# Antibody variants against PRTRC system protein C

The target is PRTRC system protein C from Mucilaginibacter: MKVNKLQRVFLHKVNGQDIRLTDPNENFTISDVQHFYGGTYPILTNAKITGPEIVNGEAQYRFETTMGTKG

Starting Fv, with heavy chain (HC) and light chain (LC) each numbered sequentially: VH: QVQLVESGGGLVQPGRSLRLSCAASGFTISDYFMHWVRQVPGKGLEWVSGIVPGSDIAVYADFVKGRFTIARDNAKNSLFLQMNSLRAEDTALYYCAKLDSLGDSLITFYGVWGQGTTVTVSS VL: AIQMTQSPSSLSASVGDRVTITCRTSQTVIINFNWYQQKPGKAPKLLIYDASTLQSGVPSRFSGSGYGTDFTLTISSLQPEDFATYFCQQIIGADYAFGQGTKVEIK

Folding the sequences together gives this model.
Amino acid sequence: MKVNKLQRVFLHKVNGQDIRLTDPNENFTISDVQHFYGGTYPILTNAKITGPEIVNGEAQYRFETTMGTKG
Amino acid sequence: QVQLVESGGGLVQPGRSLRLSCAASGFTISDYFMHWVRQVPGKGLEWVSGIVPGSDIAVYADFVKGRFTIARDNAKNSLFLQMNSLRAEDTALYYCAKLDSLGDSLITFYGVWGQGTTVTVSS
Amino acid sequence: AIQMTQSPSSLSASVGDRVTITCRTSQTVIINFNWYQQKPGKAPKLLIYDASTLQSGVPSRFSGSGYGTDFTLTISSLQPEDFATYFCQQIIGADYAFGQGTKVEIK
């Protein structure tokens, strides 16, 4: 029996549009992916990753930047 | 002043190994996403590998996976590329490059490049 | 992986000419489209980031434009020091793609 993993994709909303960020390595943990994308896009260094949600056969994660949302 | 200086290139036979070095000055190398980018003679630029700031997390282009290892030595403020099982198609000018960002945006680019070091893989 | 195709591969022009280089991407660019200049024997140097913003110190005769999959670098009045190869670049996700380059020769 073969176990198929869903492809991971990491979304981030820019000006109302989702940017689809590919999985840098299928063996990376979510924390590793966060460190990788924080290195590419420093604004994401402190973003949290939510998900996954299964949409269109993909495991969709989302970077959330929450500046100014805590009161 | 910010500078990157590569070394360690040379002529080697297929199947052999070579280690490239990149000495950084004017900034702390571990604070930035450092990359190796190569330029094949008469052709364009190809990304080879990167090492994430503040960690040992590394990523590689498919065409070098399993053969090349990127490393950083923070005490020497230096980046390295260990190249094993070299092939003729690895012949290129190898640059070390610093990935820079602009403020609190998603804008990134290679802001600092070294002069490059030439690797020739030939029988 | 992202495919980026520049046109033309090379061109010759006279000092004072308007030069246009195009770059077509295989995927829609929302962020991170850059142009680099590489003079003979030198490393690439950033000219334009985010499709249209000039890097500090870059002369105003350089401009960039475009959206989606079609991008253009323009040199409004070519100077002798503009003899170089020009590369487009897109950074998205784990893909750090470059165009194949456009060599500009001064007549």
């Amino acid at each position: 029996m073969k176990v198929n993993k869903l492809q991971r994709v990491f979304l981030h909303k820019v000006n109302g549009q989702d940017i689809r960020l590919t999985d840098p390595n299928e063996n990376f943990t979510i924390s590793d992916v966060q460190h990788f994308y924080g290195g590419t896009y420093p604004i994401l260094t402190n973003a949290k990753i939510t998900g996954p949600e299964i949409v269109n056969g993909e495991a969709q994660y989302r970077f959330e930047t929450t500046m100014g949302t805590k009161g | 002043q910010v500078q990157l200086v590569e070394s360690g290139g040379g002529l080697v036979q297929p199947g052999r190994s070579l280690r490239l070095s990149c000495a950084a000055s004017g900034f702390t190398i571990s604070d930035y996403f450092m990359h190796w980018v190569r330029q094949v003679p008469g052709k364009g630029l190809e990304w080879v590998s990167g090492i994430v700031p503040g960690s040992d997390i590394a990523v590689y282009a498919d065409f070098v996976k399993g053969r090349f290892t990127i490393a950083r030595d923070n005490a020497k403020n230096s980046l390295f590329l260990q190249m094993n099982s070299l092939r003729a198609e690895d012949t290129a000018l190898y640059y070390c490059a610093k990935l820079d960002s602009l403020g609190d945006s998603l804008i990134t680019f290679y802001g600092v490049w070294g002069q490059g070091t030439t690797v020739t893989v030939s029988s | 992986a992202i495919q980026m195709t520049q046109s033309p591969s090379s061109l010759s022009a006279s000092v004072g000419d308007r030069v246009t280089i195009t770059c077509r991407t295989s995927q829609t660019v929302i962020i991170n489209f850059n142009w680099y200049q590489q003079k003979p024997g030198k490393a690439p140097k950033l000219l334009i980031y985010d499709a249209s913003t000039l890097q500090s110190g870059v002369p105003s005769r350089f401009s960039g434009s475009g959206y989606g999959t079609d991008f253009t670098l323009t040199i409004s009045s070519l100077q002798p020091e503009d003899f170089a190869t020009y590369f487009c670049q897109q950074i998205i996700g784990a893909d750090y793609a470059f165009g194949q380059g456009t060599k500009v020769e001064i007549k």

All structures here are predicted, and every binding outcome is computed from them rather than measured.

## HC F33Q and L106E

With HC F33Q and L106E, predicted binding is unchanged. In CDR-H1, Gln33 trades phenylalanine's contacts with target Phe36, Gly39 and Thr40 for a hydrogen bond to Thr40. In CDR-H3, Glu106 keeps leucine's contacts with target His12, Tyr41 and Ile43, exchanges Leu44 for Val14, and hydrogen-bonds to His12. Polar gains may offset lost hydrophobic packing. The starting design remains the current lead.

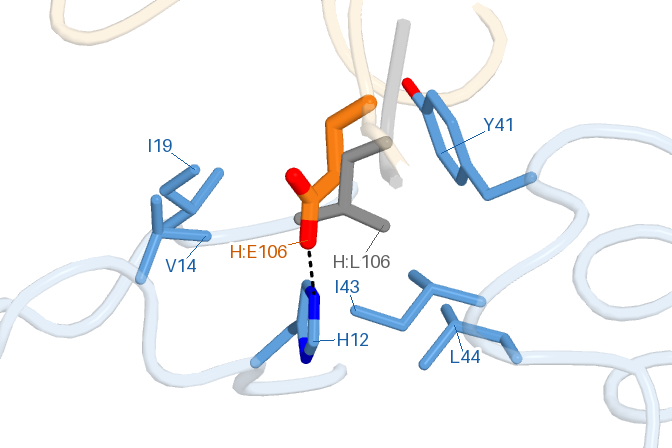
HC L106E near target His12, Tyr41 and Ile43, with the old side chain gray, the new one orange and target residues blue. In every panel, a dashed line is a polar contact in that particular model; only those that persist from model to model count as bonds in the text.

## HC I57F and L106T, LC I31M

Combining HC I57F and L106T with LC I31M is predicted to weaken binding. Originally, HC Ile57 lies against target Phe28, Asp32 and His35, HC Leu106 occupies the patch around Tyr41, and LC Ile31 meets Ile19. The variant cannot be placed reliably on the target, so contacts cannot identify the cause.

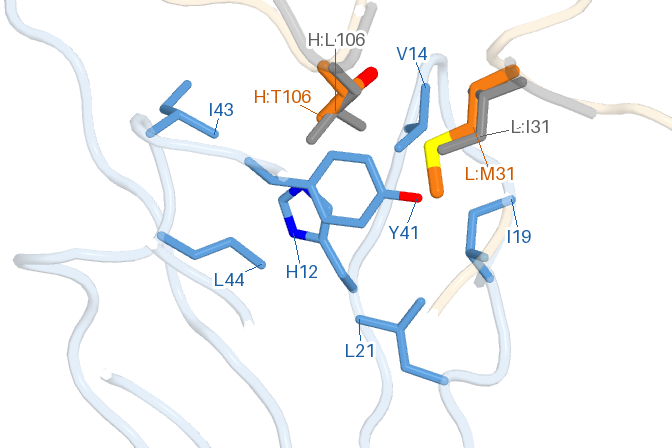
HC L106T and LC I31M with target His12, Ile19 and Tyr41.

## HC D104Q and S105G, LC Y96N

Predicted affinity decreases with HC D104Q and S105G plus LC Y96N. Both HC positions only graze the target, before and after. In CDR-L3, the shorter Asn96 loses tyrosine's hydrogen bond to target Thr40. Backbone hydrogen bonds from LC Gly93 and Ala94 to target Tyr41 and Tyr37 also vanish, as does HC Ser101's contact with Pro42. Although LC Asp95 gains target Thr22, the pattern suggests a broadly disturbed fit.

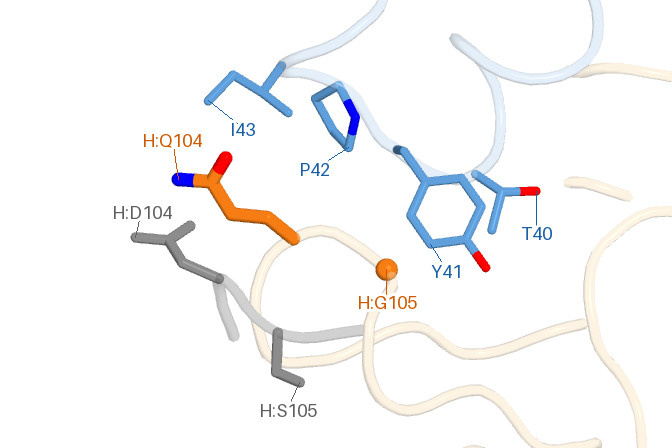
HC D104Q and S105G near target Thr40, Tyr41, Pro42 and Ile43, with the old binder overlaid on the new pose.

## HC V52Y and S105N

HC V52Y with S105N is predicted to weaken binding greatly. Val52, in CDR-H2, rests against Phe36 on the target's helix, while Ser105 only brushes target Ile43. Tyrosine may be too bulky for valine's space, but this is tentative: the variant yields no dependable bound structure, and two positions change.

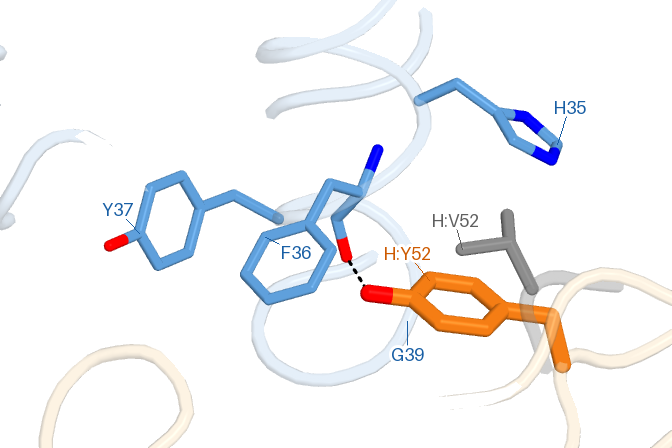
HC V52Y beside target His35, Phe36, Tyr37 and Gly39.

## HC G103P

Predicted affinity increases with HC G103P, and this variant becomes the current lead. Neither residue makes a lasting target contact, so direct interactions do not explain the gain. Proline restricts the backbone where glycine leaves it flexible, and may hold CDR-H3 in a shape suited to binding.

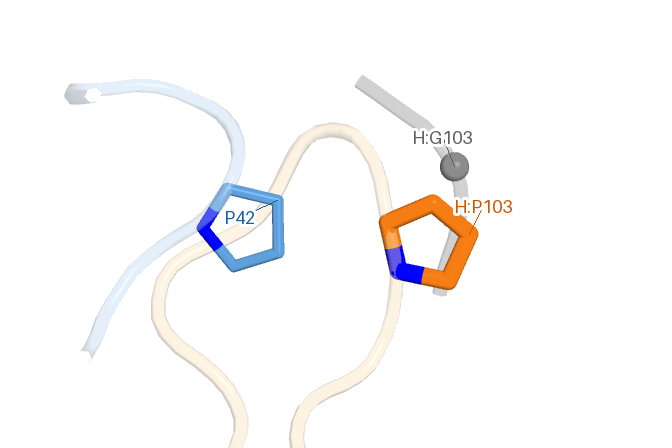
HC G103P with target Pro42.

## HC L106M

HC L106M leaves predicted binding essentially unchanged and is not kept. The flexible methionine retains target His12 and Tyr41 but gives up Ile43 and Leu44. Elsewhere, gains such as LC Ile31 meeting target Tyr41 may balance losses such as HC Ser101's hydrogen bond to the Thr40 backbone.

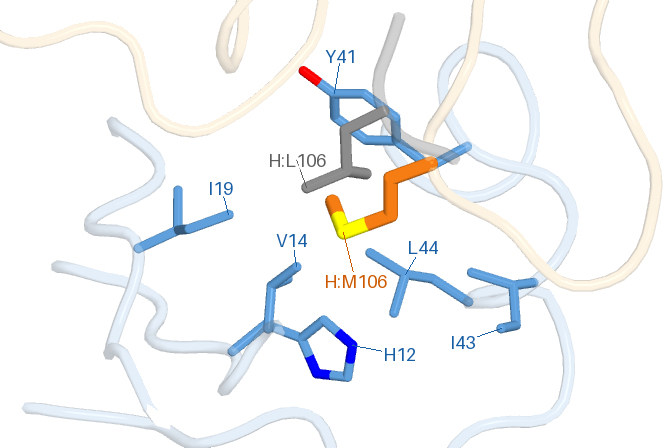
HC L106M among target His12, Tyr41, Ile43 and Leu44.

## HC F33W

The predicted effect of HC F33W is negative. Tryptophan touches target Phe36 and Thr40 just as phenylalanine does, and LC Ile92 even gains Leu21. The contacts leave the decline unexplained, though the larger ring may sit less comfortably against the helix.

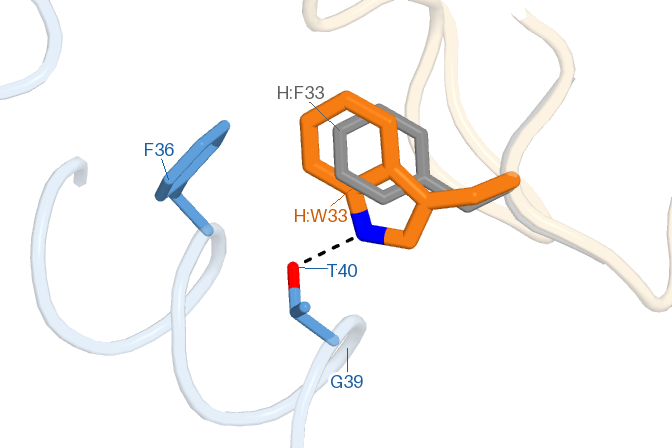
HC F33W against target Phe36, Gly39 and Thr40.

## HC I57L and L106M and T108A

Together, HC I57L, L106M and T108A are predicted to strengthen binding, and all three enter the current lead. Leu57 preserves isoleucine's contacts with target Phe28, Asp32 and His35. Met106 now keeps His12, Tyr41 and Leu44 and exchanges Ile43 for Leu21 and Thr69. Ala108 loses threonine's contact with Tyr41 and only skims Thr40.

CDR-H2 also engages target His35 through Val52 and a backbone hydrogen bond from Pro53, while LC Gly93 loses its bond to Tyr41. Since L106M alone is neutral, the gain probably requires at least one of its companions.

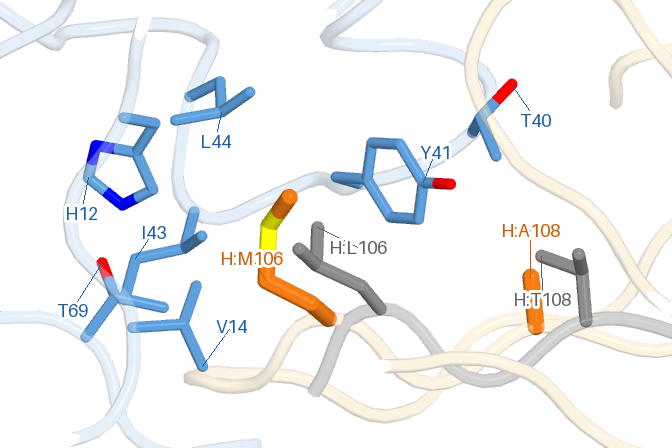
HC L106M and T108A with target His12, Thr40, Tyr41, Leu44 and Thr69.

## LC I30V

With LC I30V, predicted affinity holds steady, and the current lead stays. Shortening this CDR-L1 side chain removes its contact with Ile19 on a target strand. HC Met106 also loses target Leu44, and LC Ile91 loses a backbone hydrogen bond to Tyr41. These interactions appear dispensable here.

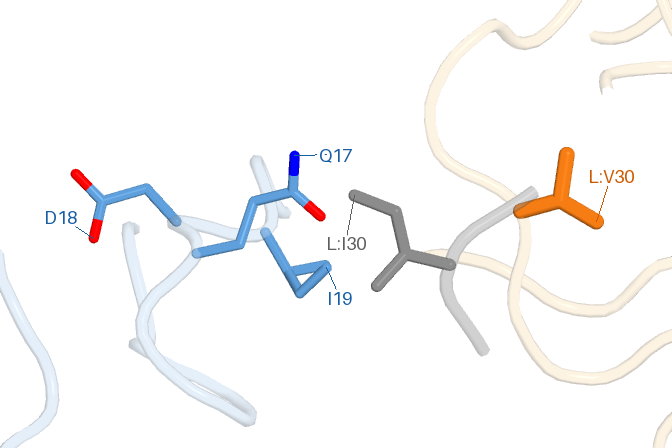
LC I30V near target Gln17, Asp18 and Ile19.

## LC I92Y

LC I92Y has a neutral predicted effect and is set aside. Tyrosine keeps isoleucine's contact with target Ile19 and extends to Arg20, hydrogen-bonding to its backbone. Loss of the bond between LC Ile91's backbone and target Tyr41 may cancel the benefit.

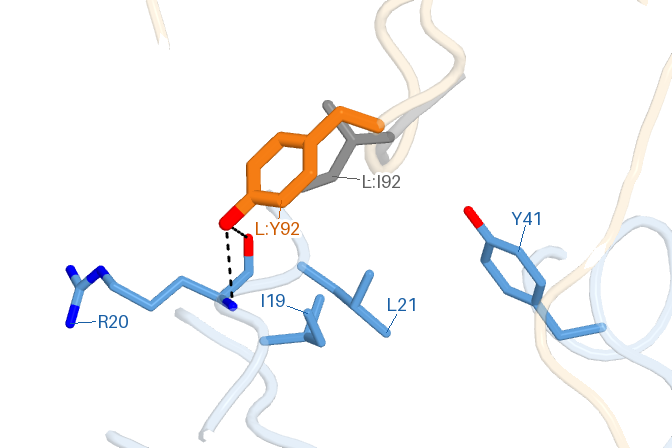
LC I92Y alongside target Ile19, Arg20, Leu21 and Tyr41.

## HC S55Y

Predicted binding is unchanged by HC S55Y, so serine stays. Where serine scarcely reaches target His35, tyrosine lies against it and forms a hydrogen bond. However, HC Pro53 loses its backbone bond to that histidine, suggesting that one interaction simply replaces another.

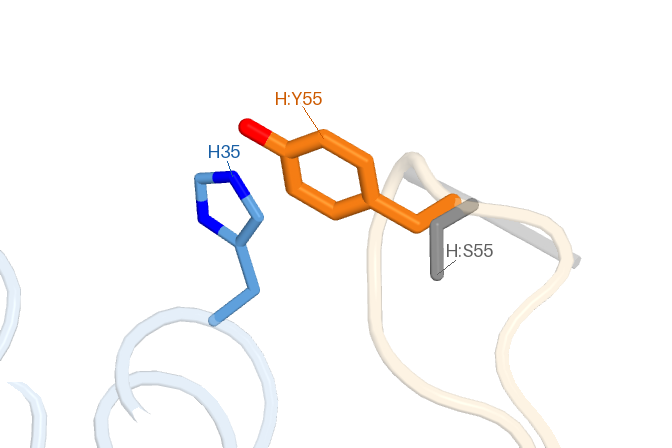
HC S55Y beside target His35.

## HC F33L and L57Y, LC I30L

Predicted affinity decreases sharply with HC F33L and L57Y plus LC I30L. HC Leu33 touches target Thr40 in place of Phe36 and Gly39. HC Tyr57 keeps Asp32 and His35 and hydrogen-bonds to Asp32, but loses Phe28. LC Leu30 still meets Ile19. Lost packing against the target's phenylalanines is a plausible cause, although no replacement is isolated.

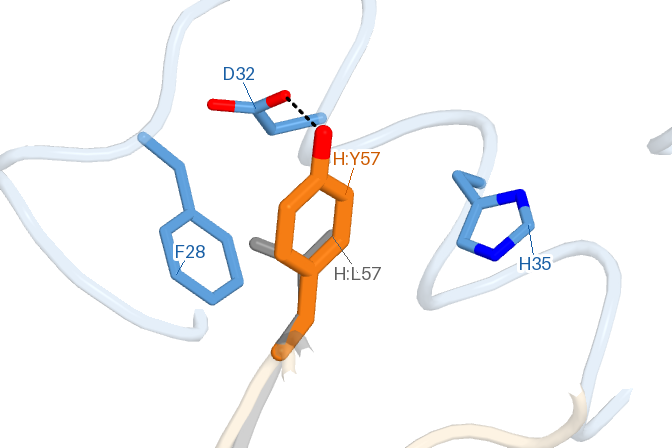
HC L57Y with target Phe28, Asp32 and His35.

## HC V52A and LC Y96A

For HC V52A with LC Y96A, predicted binding is improved, and both join the current lead. HC Ala52 releases target His35 but keeps Phe36. LC Tyr96, by now only grazing Phe36 and Thr40, becomes an alanine with no persistent contact. HC Leu57 gains target Phe36, while HC Val59 loses Phe28. Removing bulk may let the helix settle more comfortably, but the two contributions cannot be separated.

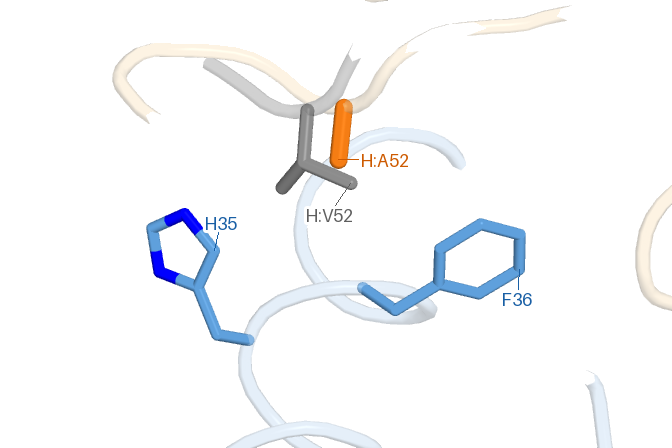
HC V52A next to target His35 and Phe36.

## HC P53I and S55V

HC P53I and S55V together have a strongly negative predicted effect. Ile53 touches target His35 but loses proline's backbone hydrogen bond to it and the contact with Gly39. Val55 lacks even serine's faint contact with His35. Losing that bond is tolerated with S55Y, so a reshaped CDR-H2 may matter more than the bond itself.

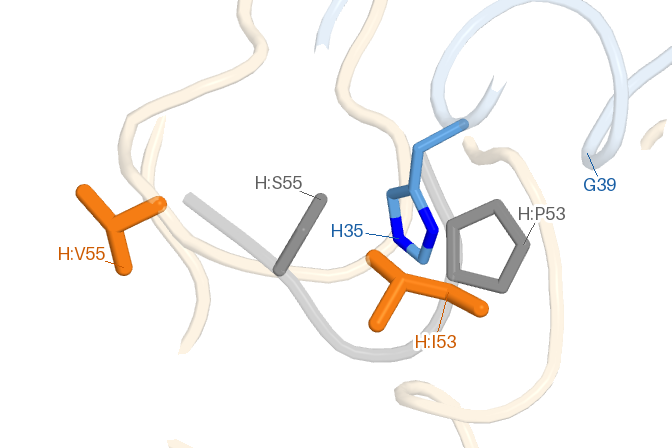
HC P53I and S55V near target His35 and Gly39.

## LC N32M

Predicted binding is reduced by LC N32M. Asparagine, in CDR-L1, hydrogen-bonds to target Tyr41, whereas methionine merely rests against it. LC Ile31 also loses Tyr41, and a new bond from LC Tyr67 to target Gln17 evidently fails to compensate. A compact polar partner seems to suit this tyrosine.

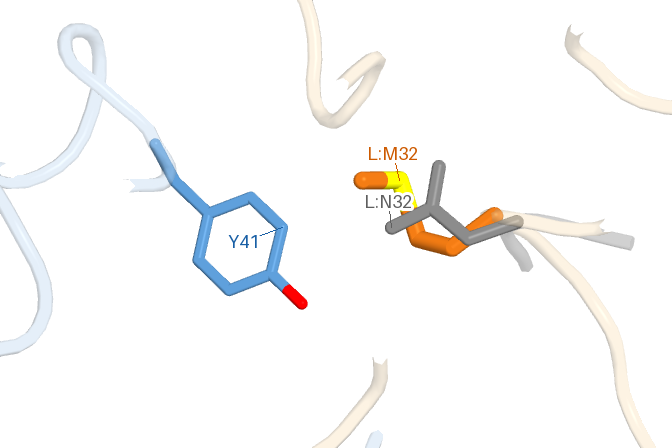
LC N32M beside target Tyr41.

## What this target wants from a binder

The best design overall carries HC V52A, I57L, G103P, L106M and T108A with LC Y96A. Its modelled interface is confident, and its predicted binding is much stronger than the starting design's.

Final sequence: VH: QVQLVESGGGLVQPGRSLRLSCAASGFTISDYFMHWVRQVPGKGLEWVSGIAPGSDLAVYADFVKGRFTIARDNAKNSLFLQMNSLRAEDTALYYCAKLDSLPDSMIAFYGVWGQGTTVTVSS VL: AIQMTQSPSSLSASVGDRVTITCRTSQTVIINFNWYQQKPGKAPKLLIYDASTLQSGVPSRFSGSGYGTDFTLTISSLQPEDFATYFCQQIIGADAAFGQGTKVEIK

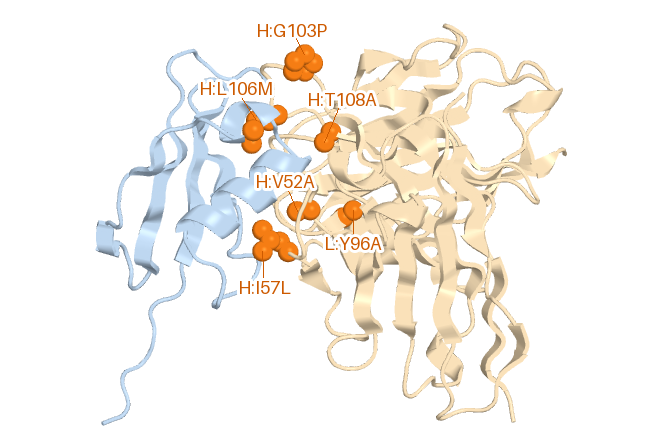
The final complex, with the target pale blue, the binder pale orange and changed side chains as orange spheres.

The predictions favor snug hydrophobic packing around target Phe36, supplied by HC Phe33, Ala52, Leu57 and Val59 and LC Ala94. They favor keeping HC Pro53 against target His35 and Gly39, and small residues at HC 52 and LC 96, whose benefit is seen only jointly.

Around target Tyr41, the predictions favor LC Asn32 as a hydrogen-bond partner and a medium or long side chain at HC 106, where methionine also reaches His12, Leu44 and Thr69. HC Leu99 and Ser101 hold target Thr40, and HC Pro103 probably steadies their loop. Aliphatic LC residues 30, 31 and 92 cover target Ile19, with some latitude at 30 and 92.

The predictions disfavor tryptophan at HC 33 and methionine at LC 32. Aromatics at HC 52 or 57 and the loss of HC Pro53 also look risky, although they appear only in combinations. An added hydrogen bond offers little predicted benefit when it displaces an existing one.